The target is ribosomal RNA small subunit methyltransferase I from the Terrabacteria group, possibly one domain of it. A nanobody is modelled against a site formed by two helical stretches and an adjoining loop.

Target sequence: MSTLFVVATPIGNLEDVSARALRVLGEVGAIAAEDTRVTARLLARHGIRKPLISYRAPVERRGLPRVLSALDAGDVALVSDAGTPTLSDPGDALVGAAWAAGHKVVPIPGPSAIAAALSVAGLGGPGFTFIGYLPRKPGEMRRLLATLADDPKPTVAFESPYRIKRSLAVVDEVLPDRPLALARELTKVHEQVLRGTAAEVASALGDNVRGEITLVIGGKTKG

Starting nanobody: AVQLQASGGGFVQPGGSLRLSCAASGFTVSDYSMGWFRQAPGKEREFVSAILPKVDYAYYADSVKGRFTISRDNSKNTVYLQMNSLRAEDTATYYCAALDPNGNYRAFNTNAEYWGQGTQVTVSS

This is the structural model for those sequences.
Amino acid sequence: MSTLFVVATPIGNLEDVSARALRVLGEVGAIAAEDTRVTARLLARHGIRKPLISYRAPVERRGLPRVLSALDAGDVALVSDAGTPTLSDPGDALVGAAWAAGHKVVPIPGPSAIAAALSVAGLGGPGFTFIGYLPRKPGEMRRLLATLADDPKPTVAFESPYRIKRSLAVVDEVLPDRPLALARELTKVHEQVLRGTAAEVASALGDNVRGEITLVIGGKTKG
Amino acid sequence: AVQLQASGGGFVQPGGSLRLSCAASGFTVSDYSMGWFRQAPGKEREFVSAILPKVDYAYYADSVKGRFTISRDNSKNTVYLQMNSLRAEDTATYYCAALDPNGNYRAFNTNAEYWGQGTQVTVSS
Repeated sequence: MSTLFVVATPIGNLEDVSARALRVLGEVGAIAAEDTRVTARLLARHGIRKPLISYRAPVERRGLPRVLSALDAGDVALVSDAGTPTLSDPGDALVGAAWAAGHKVVPIPGPSAIAAALSVAGLGGPGFTFIGYLPRKPGEMRRLLATLADDPKPTVAFESPYRIKRSLAVVDEVLPDRPLALARELTKVHEQVLRGTAAEVASALGDNVRGEITLVIGGKTKG
Repeated sequence: AVQLQASGGGFVQPGGSLRLSCAASGFTVSDYSMGWFRQAPGKEREFVSAILPKVDYAYYADSVKGRFTISRDNSKNTVYLQMNSLRAEDTATYYCAALDPNGNYRAFNTNAEYWGQGTQVTVSS
């Protein structure tokens, strides 16, 4: 029996790695990483040298057996490219397999773009829904937004900088008065948090949007 | 209803081979840790091998490592145990079993959710 540590990592500012995360990363026998090059940069900054195991798809044939073999030999840390390893099929499958094999699974808390965006949005409600990335197709996006019209909970989603303007246009079409918060480049030099309607946020973004976007769509206010 | 049907046992000379099958109905074998256990007369049931859910990763008792191979065929909803280089000490009734998705094989001997009927393997000159 070994321990799989699920370790949160910075979402943009390398100072955000916790002391406990660094200790665990230095103590484990191997590190399961989504992109081993991204993880290697973080480790090098902190003088950590450890075997890295990629768990990118196809996870069932390559990543999972390699990580399970490493767990049979000692403790392993699981990291994603940024933030908390969550909701990814590769990472979730790894956690499930570790439990099935009789290992301990222990979270090492830390950064999450979801938590960071919600904490500054001012759009709290009776909980929230995280939906991953916004739909790419406008019709699918419209159907999603229609389901939110009467929802008292805020909805959190990721979006690419390339698609965000088009997505905001659809939000403006379907939910023109709904308050939004848009967080981009969180923890980085060009960090930006914009609040307002979809039209107001789109206007404030300007033309050269960069970095990953976390969007909070406010819930329906009580009438 | 959940059923596990083990088959393929028989008489074999030392050094021989047998392949056991465990056909499941009422559940999907890839959703469970599936295992083989054996019990010789007068002895307690002991772990032989297990295969994890959704991944082709297996564990073996030290006494069978390198000689036995567990596998799964999802299209037939069946788990197999290929037994090579058989020894007299392998003589036992072999059982297949399933642990629920929230369990693990390390507690399998006492907490298996479903057991099949056994199949006899006899290794003798």

The site includes target Leu64, Pro65, Leu68, Ser69 and Asp72 on one stretch, Ala97, Trp99, Ala100 and Ala101 on the other, and Gly102 and His103 in the loop. All structures are predicted, and every outcome is computed from their interfaces rather than measured.

Each round edits the template, the best design so far. Residues belong to the nanobody unless marked as the target's, and numbering is sequential, without an antibody scheme.

## Round 1: positions 33 and 59

What follows from p.Ser33Ala in CDR1 and p.Tyr59Leu in CDR2?

The variant ranks far lower, with no reliable pose. Ser33 only grazes target Ala100, but Tyr59 hydrogen-bonds to target Asp72 and rests against target Ala101. Leucine cannot make that bond, a plausible cause.

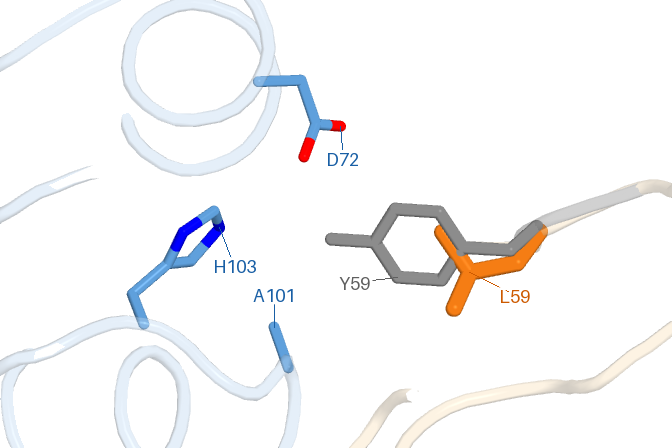
The edit p.Tyr59Leu, overlaid on the template's pose, with the old side chain gray, the new one orange, and target Asp72, Ala101 and His103 blue. These views use one predicted model apiece and draw its polar contacts as dashes; the discussion ignores those that don't recur across predictions.

## Round 2: positions 30 and 33

How do p.Ser30Tyr and p.Ser33Thr fare in CDR1?

This pair ranks higher and enters the template. Position 30 still lacks steady contact, and position 33 still brushes target Ala100. Elsewhere, Val55 gains packing against target Leu68, and Arg106 against target Met1, so the benefit may be indirect.

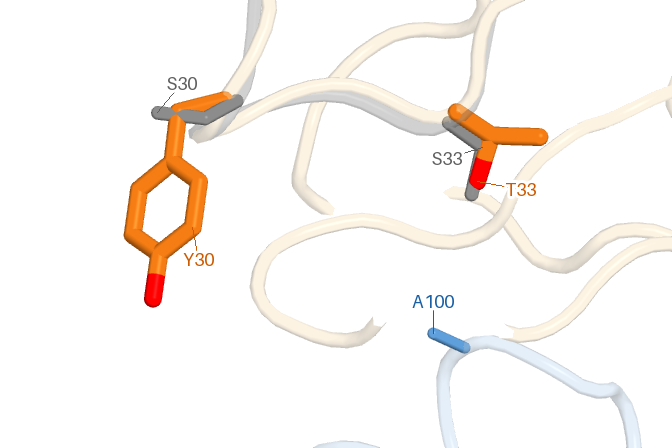
The edits p.Ser30Tyr and p.Ser33Thr, with target Ala100.

## Round 3: positions 57 and 103

What happens with p.Tyr57Arg in CDR2 and p.Gly103Ser in CDR3?

The design ranks far lower and cannot be placed confidently. Tyr57 lies against target Pro65, Leu68 and Ser69, hydrogen-bonding to the target's Ser69 backbone and Asp72. Arginine could pair with the acid but probably cannot replace the ring's packing. Gly103 only skims target Ala100.

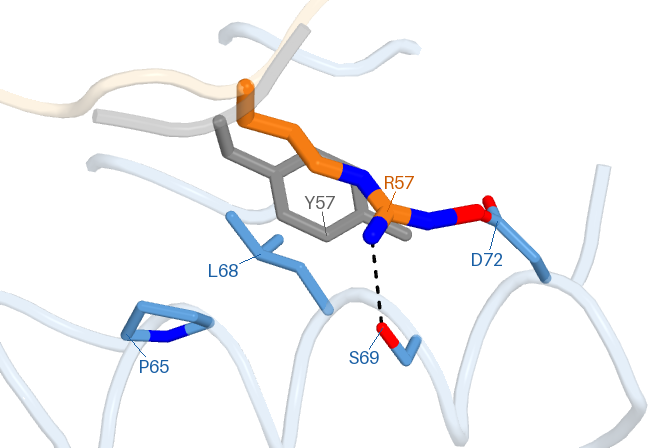
The edit p.Tyr57Arg, with target Pro65, Leu68, Ser69 and Asp72.

## Round 4: positions 52 and 57

Where do p.Leu52Asp and p.Tyr57His, both in CDR2, leave the design?

It ranks far lower, its pose uncertain. Leu52 covers target Ala100 and Ala101, whose methyl groups offer a charged aspartate no partner. Histidine keeps a ring but lacks tyrosine's reach and hydroxyl. Either edit could be responsible.

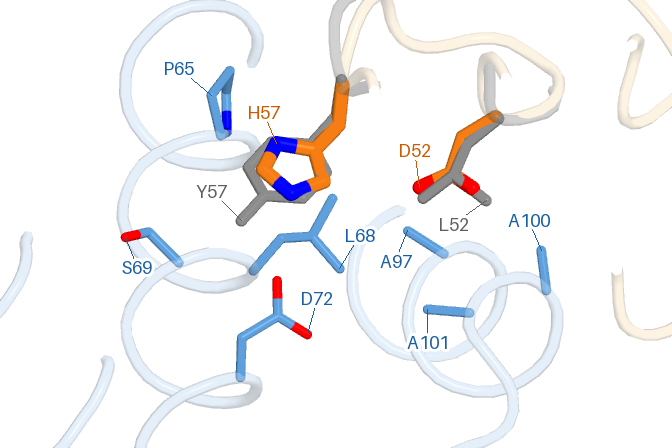
The edits p.Leu52Asp and p.Tyr57His on the template's pose, with target Pro65, Leu68, Asp72, Ala100 and Ala101.

## Round 5: positions 109 and 111

What do p.Asn109Gly and p.Asn111Gly do in CDR3?

Together they rank far lower, and no dependable pose emerges. Neither asparagine steadily touches the target, so contacts do not explain this. Two glycines may make the loop too flexible.

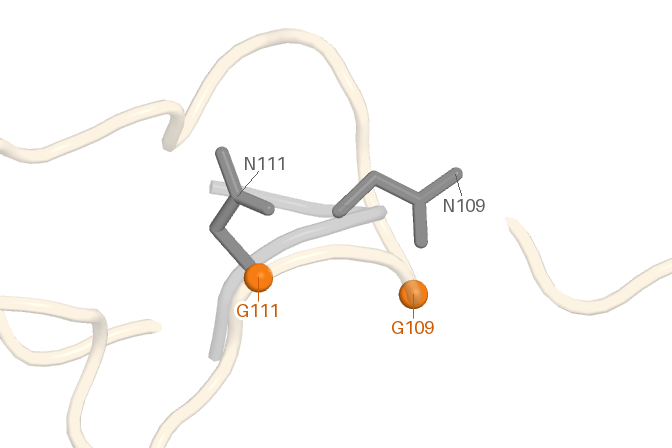
The edits p.Asn109Gly and p.Asn111Gly on the template's pose.

## Round 6: positions 103 and 104

How does CDR3 respond to p.Gly103Tyr and p.Asn104Pro?

The variant ranks higher and becomes the template. Tyr103, like the glycine, only grazes target Ala100. Asn104's packing against target Gly102 gives way to light proline contacts with target Trp99, Ala100 and Gly102. Arg106 loses its packing against target Met1 and Gly102 and its hydrogen bond to the target's Ala101 backbone. Contacts do not explain the gain, but replacing glycine and adding proline may stiffen the loop usefully.

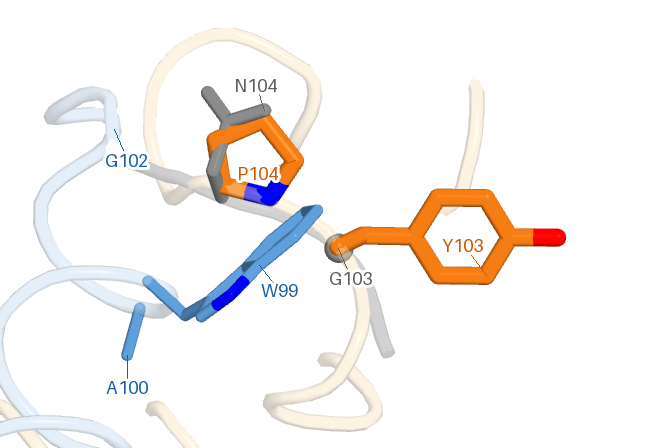
The edits p.Gly103Tyr and p.Asn104Pro, with target Trp99, Ala100 and Gly102.

## Round 7: positions 52 and 55

What comes of p.Leu52Ile and p.Val55Trp in CDR2?

The result ranks far lower. Ile52 keeps target Ala100 but trades target Ala101 for Ala97. Where Val55 meets target Leu64, Pro65 and Leu68, tryptophan meets target Leu64 and Ala93. Pro53 also loses its packing against target Ala100. Both replacements are hydrophobic, suggesting that shape matters here too.

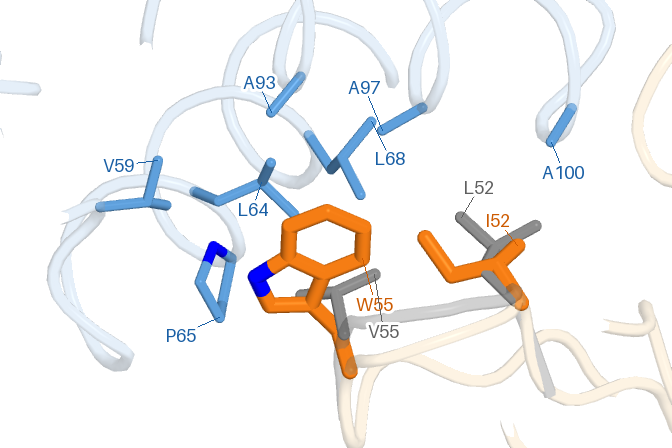
The edits p.Leu52Ile and p.Val55Trp, with target Leu64, Pro65, Leu68, Ala93, Ala97 and Ala100.

## Round 8: positions 57 and 101

What about p.Tyr57Ser with p.Pro101Tyr in CDR3?

This combination ranks far lower and lacks a trustworthy pose. Serine retains a hydroxyl but is probably too short to span target Pro65 to Asp72 as Tyr57 does. Pro101 merely brushes target Ala100, though it may shape its loop.

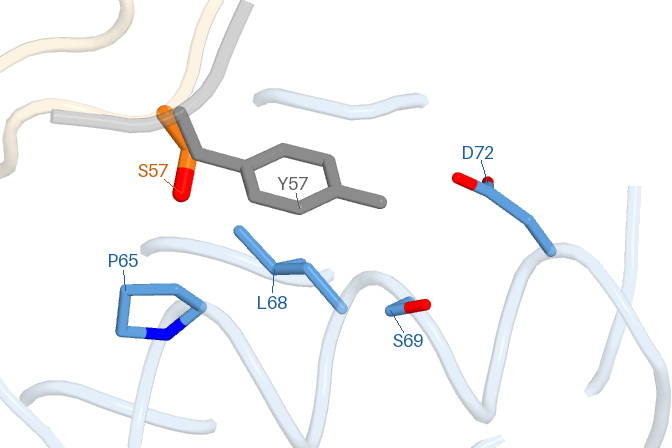
The edit p.Tyr57Ser, with target Pro65, Leu68, Ser69 and Asp72.

## Round 9: positions 33 and 105

How do p.Thr33Phe in CDR1 and p.Tyr105Met in CDR3 compare with the template?

They rank far lower, without a reliable placement. Tyr105 packs against target Ala101 and shares a backbone-to-backbone hydrogen bond with target Ala100. Methionine could keep that bond, but the ring may help position it. Alternatively, phenylalanine may crowd the spot where Thr33 skims target Ala100.

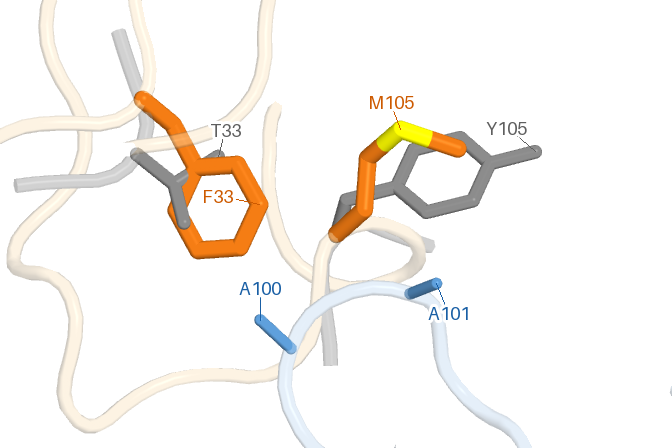
The edits p.Thr33Phe and p.Tyr105Met, with target Ala100 and Ala101.

## Round 10: positions 55 and 106

What is the effect of p.Val55Tyr with p.Arg106Glu in CDR3?

The design ranks far lower, and its pose is unresolved. Tyrosine may be too bulky for valine's place against target Leu64, Pro65 and Leu68. Arg106 has no steady contact in this template, but glutamate could be repelled by target Asp72, the arginine's salt-bridge partner in the starting design.

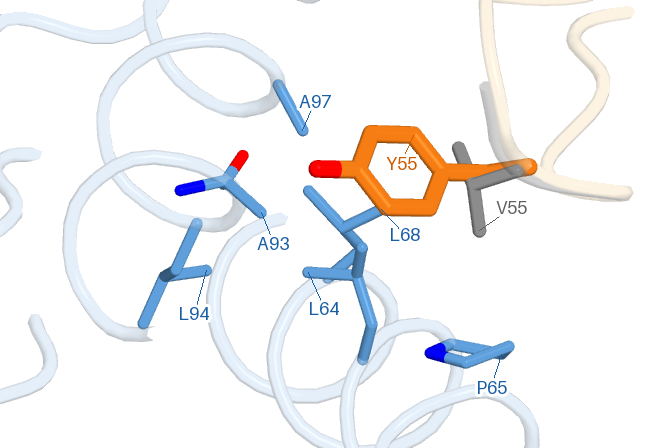
The edit p.Val55Tyr on the template's pose, with target Leu64, Pro65 and Leu68.

## Round 11: positions 57 and 102

Where does p.Tyr57Asp land when paired with p.Asn102Tyr in CDR3?

The pair ranks far lower, with no convincing pose. Aspartate removes the ring and puts a negative charge near target Asp72, probably a poor exchange for a hydrogen bond. Asn102 has no steady contact to lose.

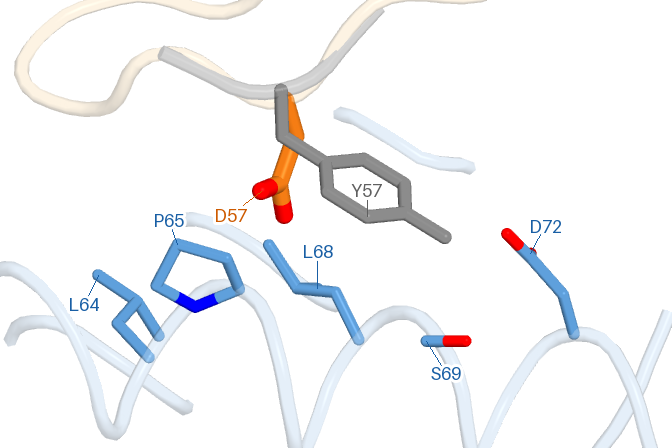
The edit p.Tyr57Asp on the template's pose, with target Pro65, Leu68, Ser69 and Asp72.

## Round 12: positions 53 and 102

What if p.Asn102Tyr comes with p.Pro53Ala in CDR2?

This version ranks higher, and both edits join the template. Pro53 rests against target Ala100, whereas neither new residue makes steady contact, so the interface offers no explanation. Tyr102's presence here suggests that Asp57 is the problem in round 11.

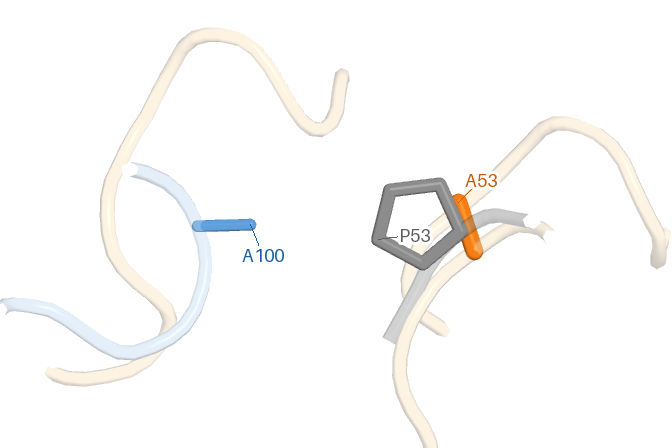
The edit p.Pro53Ala, with target Ala100.

## Round 13: positions 59 and 105

How does the design take p.Tyr59Arg and p.Tyr105Gly?

It ranks far lower and has no dependable pose. Both rings that lie against target Ala101 are gone. Arginine might pair with target Asp72 without matching Tyr59's packing, and glycine may loosen the backbone that bonds to target Ala100.

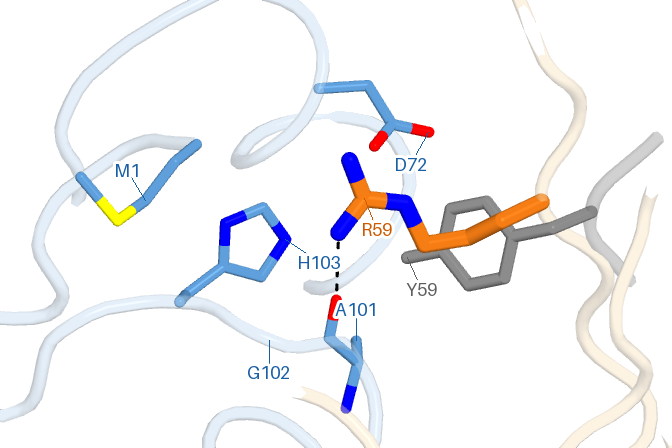
The edit p.Tyr59Arg, with target Asp72, Ala101, Gly102 and His103.

## Round 14: positions 103 and 105

What do p.Tyr103Phe and p.Tyr105Asn bring?

The variant ranks far lower, its placement uncertain. Tyr103 only grazes target Ala100, so the likelier cause is small, polar asparagine replacing Tyr105 against target Ala101.

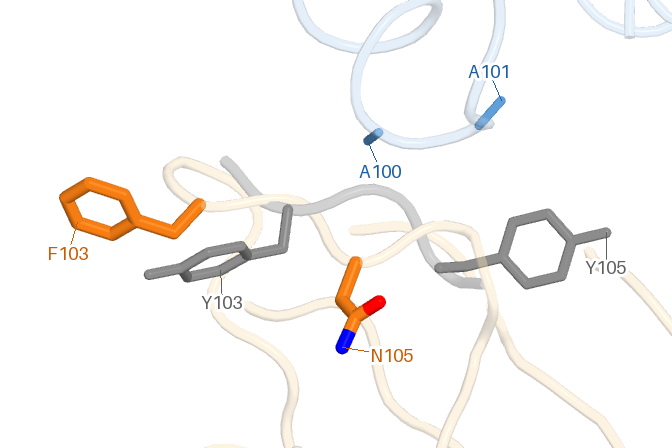
The edits p.Tyr103Phe and p.Tyr105Asn on the template's pose, with target Ala100 and Ala101.

## Round 15: positions 54 and 55

How do p.Lys54Trp and p.Val55Leu fare in CDR2?

They rank far lower. Lys54 has no steady contact, and tryptophan only brushes target Glu60. Valine's packing gives way to glancing leucine contacts with target Glu60, Leu64, Pro65 and Leu68. Even one extra carbon may spoil the fit, though Trp54 could also contribute.

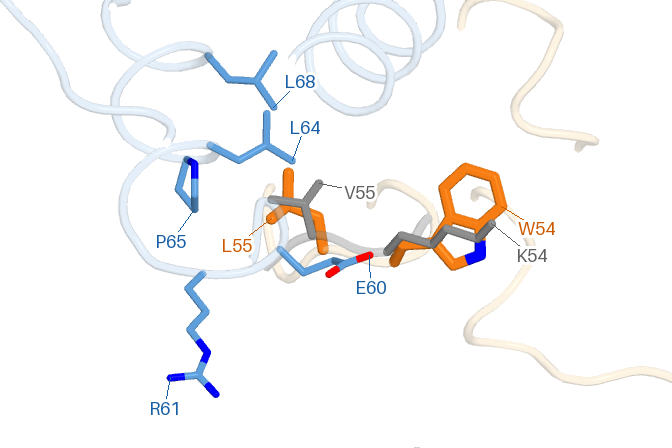
The edits p.Lys54Trp and p.Val55Leu, with target Glu60, Leu64, Pro65 and Leu68.

## Round 16: positions 56 and 103

What follows from p.Asp56Ala in CDR2 with p.Tyr103Phe?

The design ranks about the same, and the template stays. Alanine drops Asp56's light touch on target Pro65, while Phe103 skims target Ala100 as tyrosine does. Both the carboxylate and the hydroxyl seem dispensable, which further implicates Asn105 in round 14.

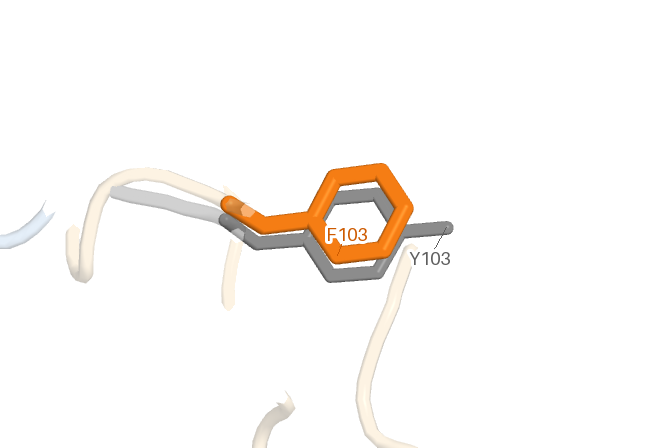
A close-up of p.Tyr103Phe.

## Round 17: positions 30 and 59

What happens with p.Tyr30Asn and p.Tyr59Lys?

This pair ranks lower. Position 30 makes no steady contact either way. Lys59 forms a salt bridge with target Asp72 but lacks tyrosine's packing against target Asp72 and Ala101. Tyr57 also loses its packing against target Pro65 and Ser69 and its bond to that serine's backbone. The charge pair apparently cannot compensate.

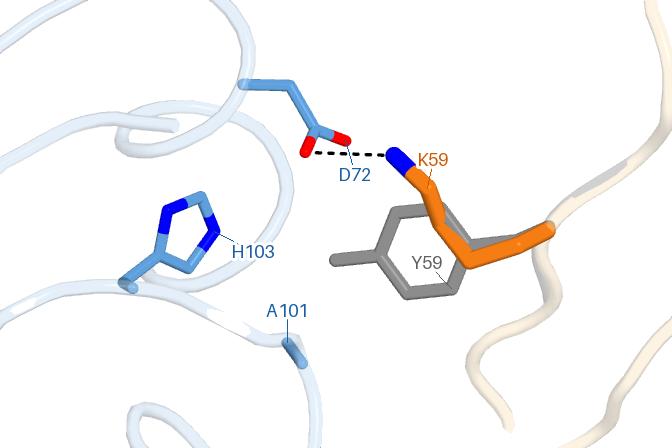
The edit p.Tyr59Lys, with target Asp72, Ala101 and His103.

## The resulting design

The best design comes from round 12 and ranks far higher than the start, with a confident predicted interface. It carries p.Ser30Tyr, p.Ser33Thr, p.Pro53Ala, p.Asn102Tyr, p.Gly103Tyr and p.Asn104Pro.

Final sequence: AVQLQASGGGFVQPGGSLRLSCAASGFTVYDYTMGWFRQAPGKEREFVSAILAKVDYAYYADSVKGRFTISRDNSKNTVYLQMNSLRAEDTATYYCAALDPYYPYRAFNTNAEYWGQGTQVTVSS

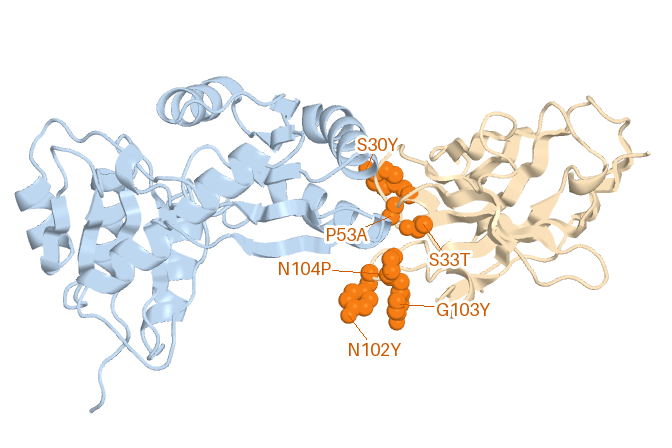
The final complex, with the target pale blue, the nanobody pale orange and side chains that differ from the start as orange spheres.

## What this target wants

The predictions favor an interface carried by five positions. Hydrophobic Leu52 covers target Ala100 and Ala101, and compact Val55 fits against target Leu64, Pro65 and Leu68. Tyr57 and Tyr59 each combine aromatic packing with a hydrogen bond to target Asp72. Tyr105 rests on target Ala101 while its backbone bonds to target Ala100.

Every variant that alters one of these five ranks lower, although paired edits leave individual blame uncertain. The predictions disfavor charge at 52, 57 or 59, extra bulk at 55, loss of any of the three rings, and paired glycines at 109 and 111. They favor keeping this core and editing the loop positions around it, where the gains in predicted binding arise.